A protein surface built from strands and helices poses two chemical problems at once. Its exposed backbone needs hydrogen-bond partners to replace water, while its mixture of greasy and charged side chains needs neighbors of suitable shape and polarity. The surface here belongs to an immunity 52 family protein from Photorhabdus, and the binder is a 71-residue miniprotein. Every structure and binding outcome described here is computed rather than measured.

Target sequence: MNYRRDRLGQTQIDFHISIEENEFQLSRLINFINFLISTHSAPYIMVENNAYRIKRKHIFPDRLSAGWMLYLPIEIDPILVPIAEEIISISDKNDKKGSLIITTKDIFDIENQEHINKANNIEICLRDLQILPLMTEL

Starting binder: QLIYRLYVLYRHRDDDGDLNTLRLRYSRRARRLTATFENSRGRRESALDGVDLTPLDSDDPNTFRFEATLR

Modelled complex:
């Protein structure tokens, strides 16, 4: 009997995060992401404004999106994704290194065309490198 | 106030059959999220302080939803 779902037995944790601009500290979001990565084996993490995918601001509808931040469970040389504002190496629970790709260190704003352009260019770059997964590949 | 989504995608059973068990415990009094993760390679427990979580309903048994405030 096959117990796997169409997404290969994928499970999702979905956090709806409220941000107050005058209280926001990027380090606290990064600490939260570090915690989640350190407790999972080879996770994928997308951080986006609630409307980024819903309003179709992303480039590839069938793939993961860069949005504000994207974690991939692979090592990425930052020279290969020069448009990312930063790429942070973070190890999972098994000490496997993955990459947190950060579009902007400011609060991500879908009404800011510069933020959207950077997120889109990251998505294109990762697709061209063949490391932006299809949702069905997860 | 702006609302953001953070998605964690992971598998309970990988392609070679290894079972990955995750247990999340939240203490409202301590404002602490505790995660216990276990597979054939071992068990790991971690905690994050300063997190305010409220569980949200989900009609997908493979999706767990939370509202979160990070301070």
């Amino acid at each position: 009997m096959n117990y796997r779902r169409d997404r290969l037995g994928q499970t999702q944790i979905d956090f709806h995060i409220s941000i107050e601009e005058n209280e926001f500290q990027l380090s606290r979001l990064i600490n939260f992401i570090n915690f989640l990565i350190s407790t999972h084996s080879a996770p994928y993490i997308m951080v986006e404004n609630n409307a980024y995918r819903i309003k179709r601001k992303h480039i590839f509808p069938d793939r993961l999106s860069a949005g504000w931040m994207l974690y991939l469970p692979i090592e990425i040389d930052p020279i290969l994704v020069p448009i990312a504002e930063e790429i942070i190496s973070i190890s999972d629970k098994n000490d496997k290194k993955g990459s947190l790709i950060i579009t902007t260190k400011d609060i991500f704003d879908i009404e800011n065309q510069e933020h959207i352009n950077k997120a889109n260019n990251i998505e294109i770059c990762l697709r061209d490198l063949q490391i932006l997964p299809l949702m069905t590949e997860l | 106030q702006l609302i953001y989504r953070l998605y964690v995608l992971y598998r309970h059973r990988d392609d070679d059959g290894d079972l990955n068990t995750l247990r999340l415990r939240y203490s409202r009094r301590a404002r602490r999220l505790t995660a216990t993760f276990e597979n054939s390679r071992g068990r790991r427990e971690s905690a994050l302080d300063g997190v305010d979580l409220t569980p949200l309903d989900s009609d997908d048994p493979n999706t767990f939803r939370f509202e979160a405030t990070l301070r």

In the starting model, the binder's first strand pairs with target backbone on both sides, along residues 11–19 and 44–50. Its sixth strand also pairs with the former stretch, and its third and fourth strands lie against the target helix bearing Phe35. Each candidate is made from the running best, initially this design, and compared with it.

## Candidate 1

Y7D+N62R+F66N changes three binder residues that pair with target backbone. Tyr7 also rests on the target's Gln12, Asp14, Met46 and Glu48, Asn62 pairs with its Gln12, and Phe66 covers its Ile13 and Phe15.

With these mutations in place, the target is predicted to be engaged worse than by the running best. No reliable pose emerges. An aspartate near the target's acids and a polar amide on its hydrophobic patch are both plausible liabilities, but their effects cannot be separated.

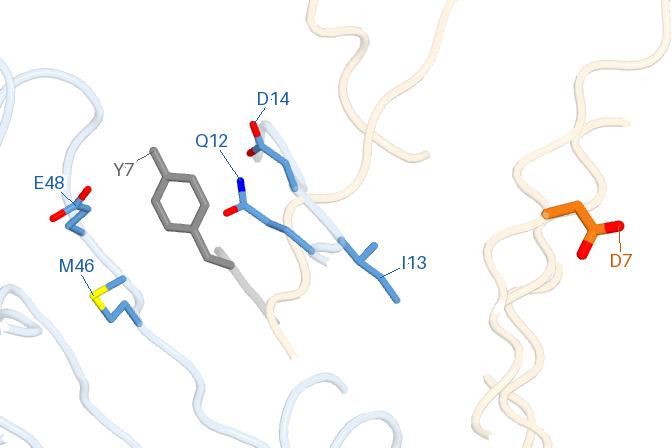
Y7D laid onto the earlier pose near target Gln12, Asp14, Met46 and Glu48, with the old side chain gray, the new one orange and target residues blue. Here and below, any dashes link polar atoms that lie close in one sampled model; only those that persist from model to model count as bonds in the text.

## Candidate 2

L6W enlarges a first-strand binder leucine that sits among the target's Phe15, Ile17, Phe32, Ile33, Leu36, Ile45 and Val47.

The mutation is a large predicted loss for binding, and the binder can no longer be placed with confidence. Tryptophan is hydrophobic, but its rigid double ring is probably too big for this pocket.

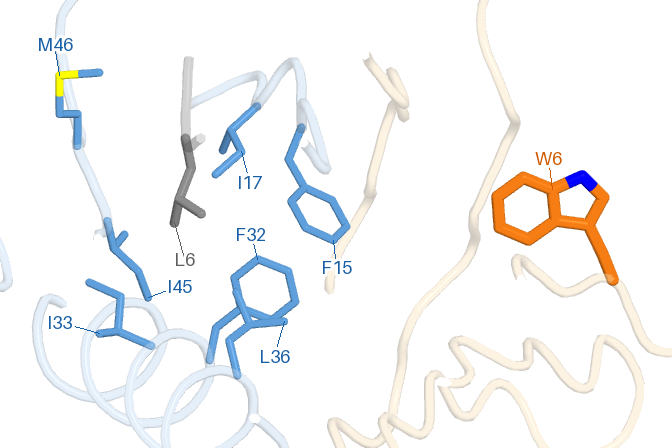
L6W laid onto the earlier pose among target Phe15, Ile17, Phe32, Leu36 and Ile45.

## Candidate 3

F66M replaces the binder's sixth-strand ring that covers the target's Ile13 and Phe15.

The binder's computed affinity holds roughly steady, and the running best is retained. Met66 keeps the backbone hydrogen bonds to target Asp14 and His16 and still touches Phe15, while trading Ile13 for the target's Met1 and Tyr3. A flexible nonpolar chain apparently serves about as well as a ring here.

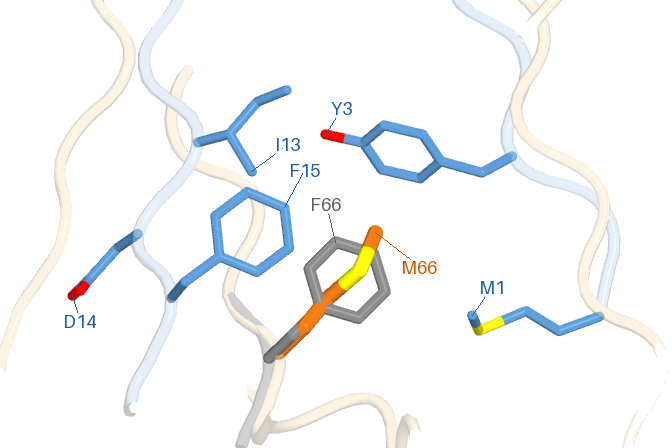
F66M beside target Met1, Tyr3, Ile13 and Phe15.

## Candidate 4

R5E reverses a charge on the first strand. The binder's Arg5 forms a salt bridge with target Asp14, hydrogen-bonds to His16 and Asn50, and pairs with the backbone of Glu48.

Predicted binding is diminished. Glu5 finds no lasting partner, the pose shifts, and binder Leu6 loses touch with target Ile33 and Ile45. A carboxylate is probably repelled by the target's Asp14 and Glu48, where arginine supplies a complementary charge.

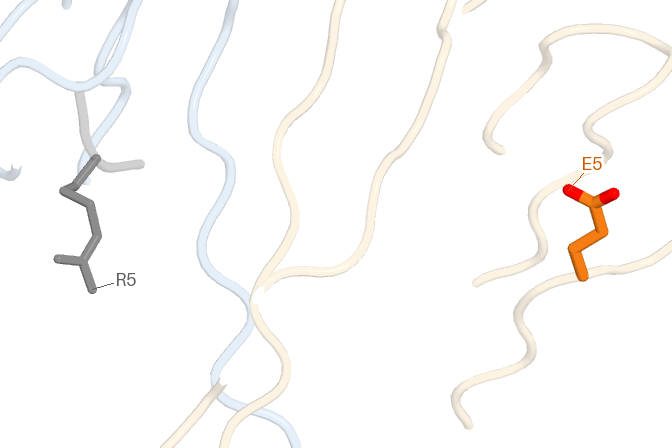
R5E with the old binder laid onto the new pose, with no target residue close enough to be drawn.

## Candidate 5

R5L+A35W+F66R alters the same arginine, the binder's third-strand Ala35 lying against target Phe35 and Thr39, and the ring over target Ile13 and Phe15.

This variant is expected to bind far more weakly than the running best, and its model settles on no trustworthy pose. Removing a salt bridge, crowding a helix and putting charge on a nonpolar patch could each contribute.

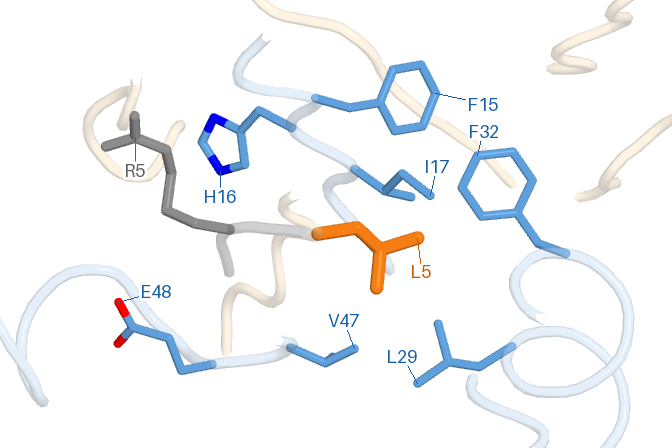
R5L with target Phe15, His16, Ile17, Val47 and Glu48.

## Candidate 6

L6G+D15E+R44K removes the pocket-filling leucine and makes two conservative swaps. The binder's loop residue Asp15 has no persistent target contact, while its Arg44 leans on target Lys93 and hydrogen-bonds to that residue's backbone.

The modelled engagement is far worse, again without a dependable pose. Glycine could well empty the pocket and loosen the strand, but it is not tested alone.

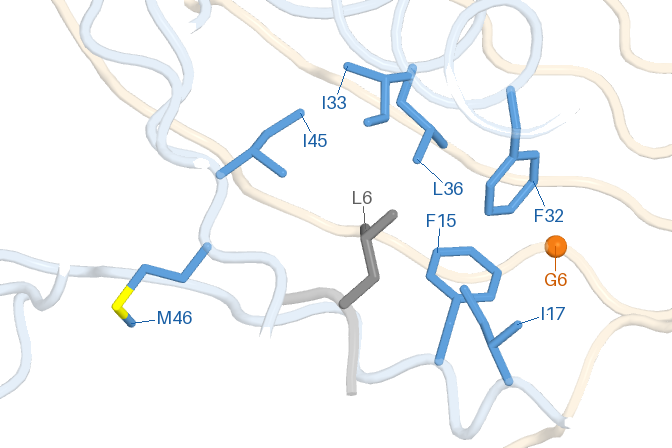
L6G laid onto the earlier pose among target Phe15, Ile17, Phe32, Leu36 and Ile45.

## Candidate 7

P61W changes a proline in the loop before the binder's sixth strand, where it only grazes the target's Arg5.

The mutation is a large predicted loss, leaving the binder's placement uncertain. So faint a contact does not explain the result. Proline may instead shape the loop that positions the strand, or tryptophan may simply not fit.

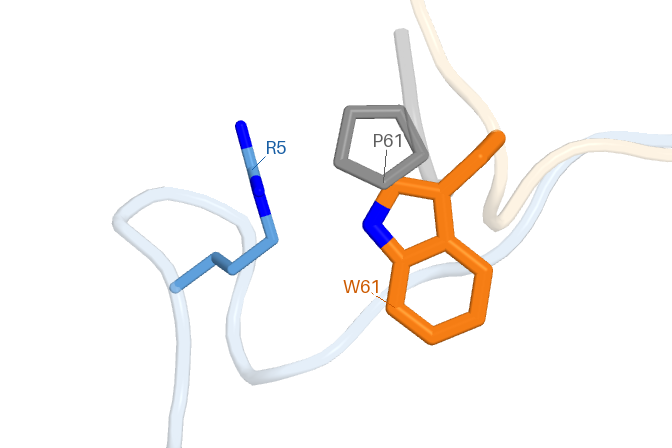
P61W laid onto the earlier pose near target Arg5.

## Candidate 8

L56A shortens a binder loop residue that rests against the target's His16.

Computed affinity falls. Ala56 makes no sustained target contact, and the hydrogen bond from binder Arg5 to target Asn50 disappears, as does the contact of binder Phe37 with target His40. Leucine probably covers the histidine ring and may help organize its neighbors.

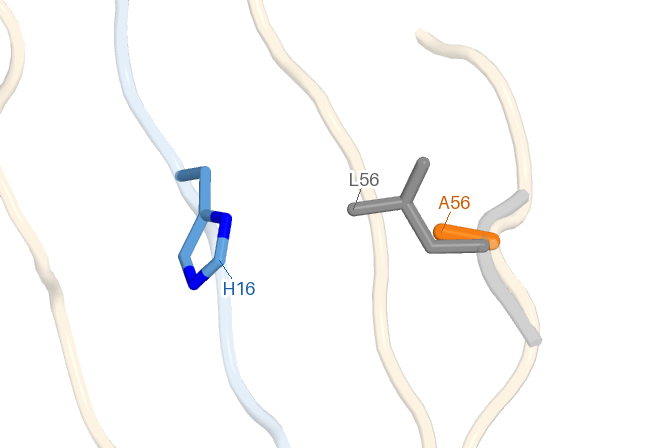
L56A beside target His16.

## Candidate 9

R11E reverses a charge just beyond the binder's first strand, where Arg11 brushes the target's Gly9, Gln10 and Leu138.

Predicted binding is diminished, and no convincing pose is found. The original contacts are too slight to account for this. An acid may be unwelcome at this spot, which need not mean that arginine is required.

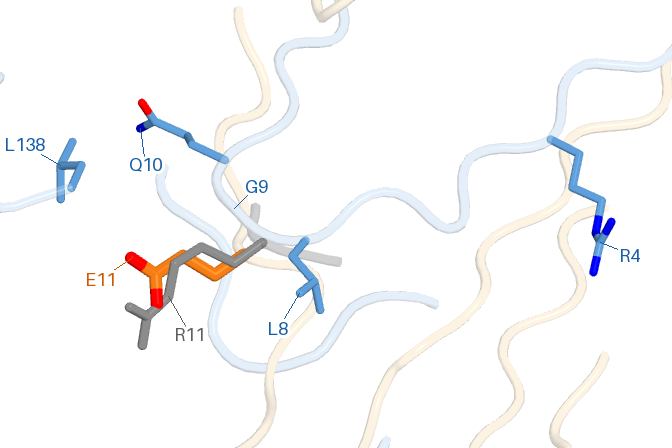
R11E with target Arg4, Leu8, Gly9, Gln10 and Leu138.

## Candidate 10

L22I moves the branch point of a binder loop side chain that touches the target's His40.

The variant is predicted to bind more strongly than the running best, and L22I is carried forward. Ile22 keeps His40 and also reaches target Thr39. Branching closer to the backbone seems to suit the end of this target helix.

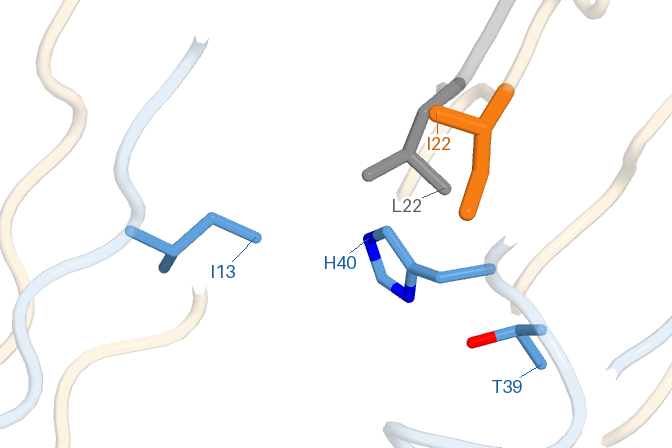
L22I near target Ile13, Thr39 and His40.

## Candidate 11

H12D places an acid in the loop after the binder's first strand, where His12 hydrogen-bonds to the target's Thr11.

With H12D in place, the target is predicted to be engaged better, and this becomes the running best. Asp12 exchanges that hydrogen bond for a salt bridge with the target's Arg5, while binder Arg65 gains contact with target His16. The new charge pair probably outweighs small losses at target Leu36 and Lys93.

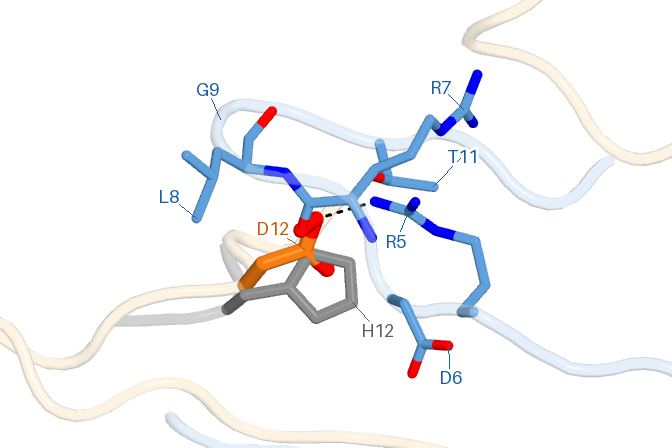
H12D beside target Arg5, Arg7, Gly9 and Thr11.

## Candidate 12

Y10F removes the hydroxyl from binder Tyr10, which ends the first strand. Its ring lies on target Thr11, Ile13 and His40, and backbone hydrogen bonds link it to Gln10 and Thr11.

The mutation is computed to be about neutral for binding and is not adopted. Phe10 keeps the ring contacts and the pairing with Thr11, though not the bond to Gln10. In this background the ring appears to be enough.

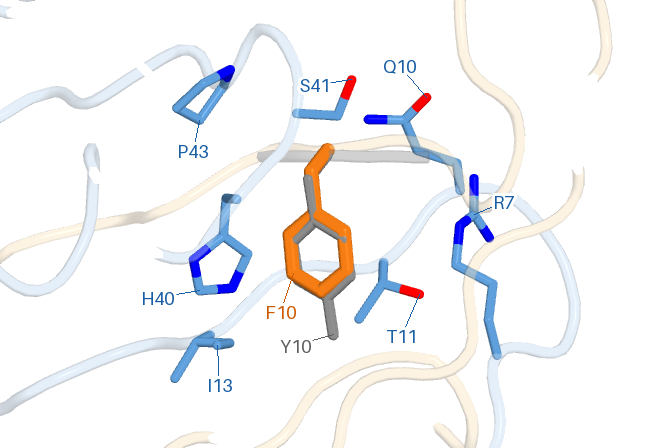
Y10F among target Gln10, Thr11, Ile13 and His40.

## Candidate 13

R65M removes a sixth-strand charge. The binder's Arg65 lies against target Asp14 and His16 and forms a salt bridge with the aspartate.

Predicted affinity falls. Met65 still touches Asp14, but the salt bridge and the His16 contact are gone. A long side chain alone is apparently insufficient beside this acid.

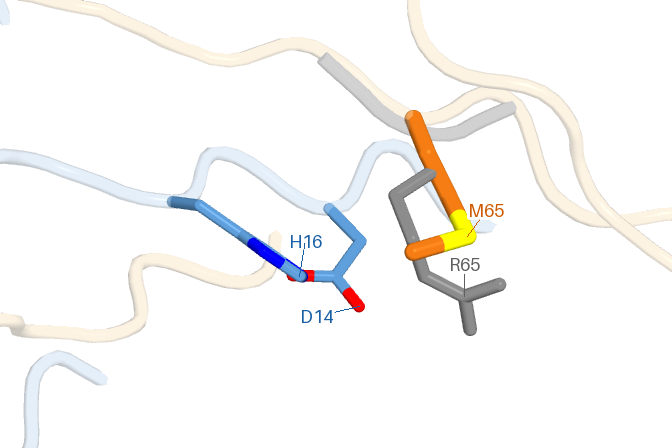
R65M beside target Asp14 and His16.

## Candidate 14

Q1S+R11P+F64R changes three separate sites. Binder Gln1 touches target Ser18 and hydrogen-bonds to Glu20. Binder Arg11 now rests on target Gln10 and bonds to the backbone of Leu138. Binder Phe64 touches target Thr11 and pairs with Gln12 and Asp14.

Modelled binding is enhanced, and all three mutations are carried forward. Ser1 still touches Glu20, Pro11 merely skims the target, and Arg64 keeps the backbone pairing without the Thr11 contact. Elsewhere, binder Asp12 settles against target Gly9, and binder Asn20 and Glu38 gain hydrogen bonds to target Lys93. Proline might stiffen its loop usefully, but no single mutation can be credited.

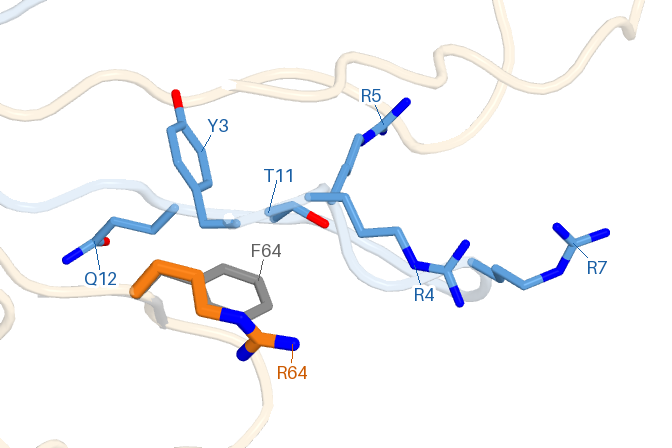
F64R with target Tyr3, Arg5, Arg7, Thr11 and Gln12.

## Candidate 15

Y10F is made again on the new running best, in which binder Tyr10 touches target Pro43 as well as Thr11, Ile13 and His40.

This time the variant is predicted to bind more weakly. Phe10 keeps the ring contacts and again loses the bond to target Gln10. Farther away, binder Asn39 and Arg41 lose their bonds to target Lys93 and Asp95. The local contacts do not explain the different outcome, which suggests that tolerance for this swap depends on the surrounding sequence.

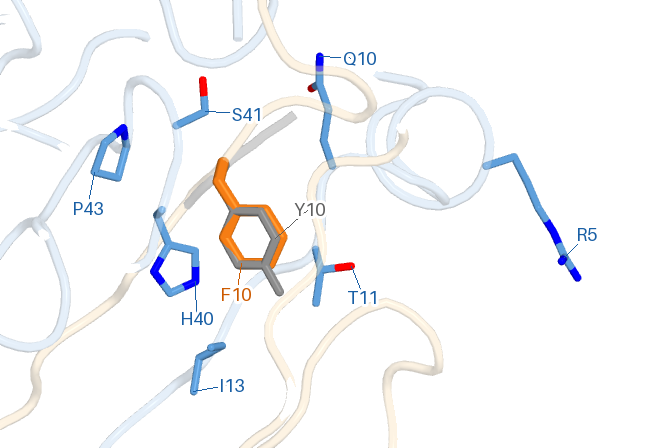
Y10F among target Thr11, Ile13, His40 and Pro43.

## Candidate 16

F37L trims the binder's third-strand ring, which lies against the target's Thr39 and Lys93.

The target is predicted to be engaged far worse. Leu37 touches only Lys93. Binder Glu38 and Asn39 lose their hydrogen bonds to that lysine, and binder Arg41 loses its salt bridge with target Asp95, with a new bond from binder Arg44 offering little compensation. The broad ring probably braces this whole edge of the interface.

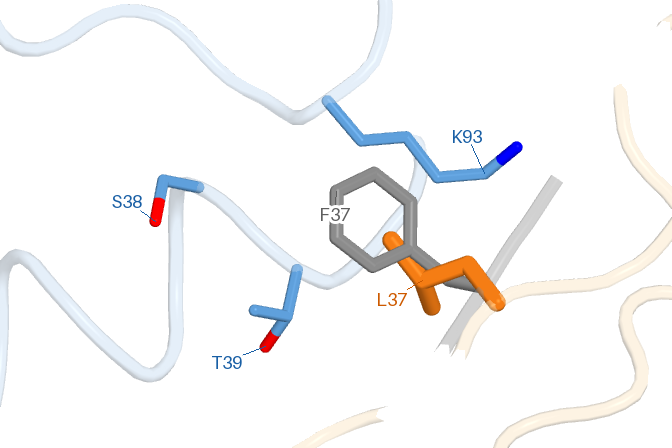
F37L near target Ser38, Thr39 and Lys93.

## Candidate 17

L56E puts a carboxylate in place of the binder leucine resting on target His16.

The mutation is a predicted loss and is not kept. Glu56 hydrogen-bonds to His16, but the nonpolar contact goes and, as with alanine, so does the bond from binder Arg5 to target Asn50. Both results suggest that leucine's hydrophobic bulk is what helps here.

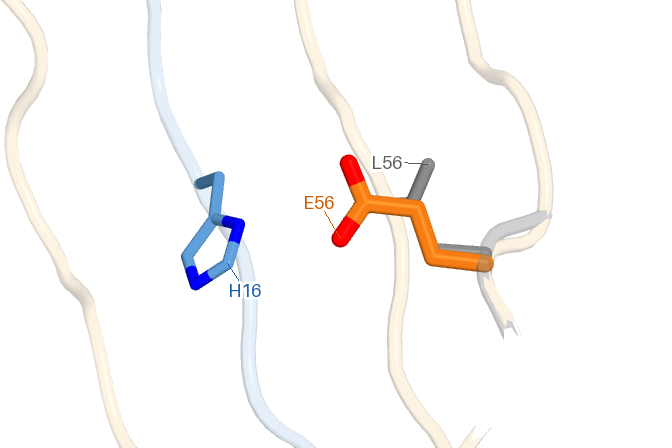
L56E beside target His16.

## What the predictions favor

The best design is candidate 14, which carries Q1S+R11P+H12D+L22I+F64R. Its interface is modelled with confidence, and its predicted binding is far better than that of the start.

Final binder: SLIYRLYVLYPDRDDDGDLNTIRLRYSRRARRLTATFENSRGRRESALDGVDLTPLDSDDPNTRRFEATLR

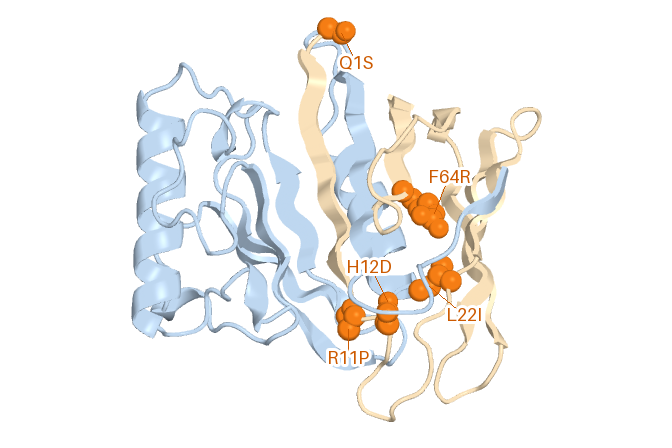
The final complex, with the target pale blue, the binder pale orange and the side chains that differ from the start shown as orange spheres.

The predictions favor a binder whose first and sixth strands pair with the target's backbone, with nonpolar side chains sized to their sites. Binder position 6 suits leucine in the pocket around target Phe15, Phe32 and Ile45. Position 37 prefers phenylalanine to leucine against target Thr39 and Lys93, position 22 prefers isoleucine by target Thr39 and His40, and position 56 prefers leucine on target His16. Position 66 accepts phenylalanine or methionine, while tyrosine is the safer ring at position 10.

Around this core, the models favor complementary charges: binder arginines at 5 and 65 for the target's Asp14, and aspartate at 12 for the target's Arg5. They disfavor acids at binder positions 5, 11 and 56, and tryptophan in place of Leu6 or Pro61. The binder's Ser1, Pro11 and Arg64 are supported only as a set.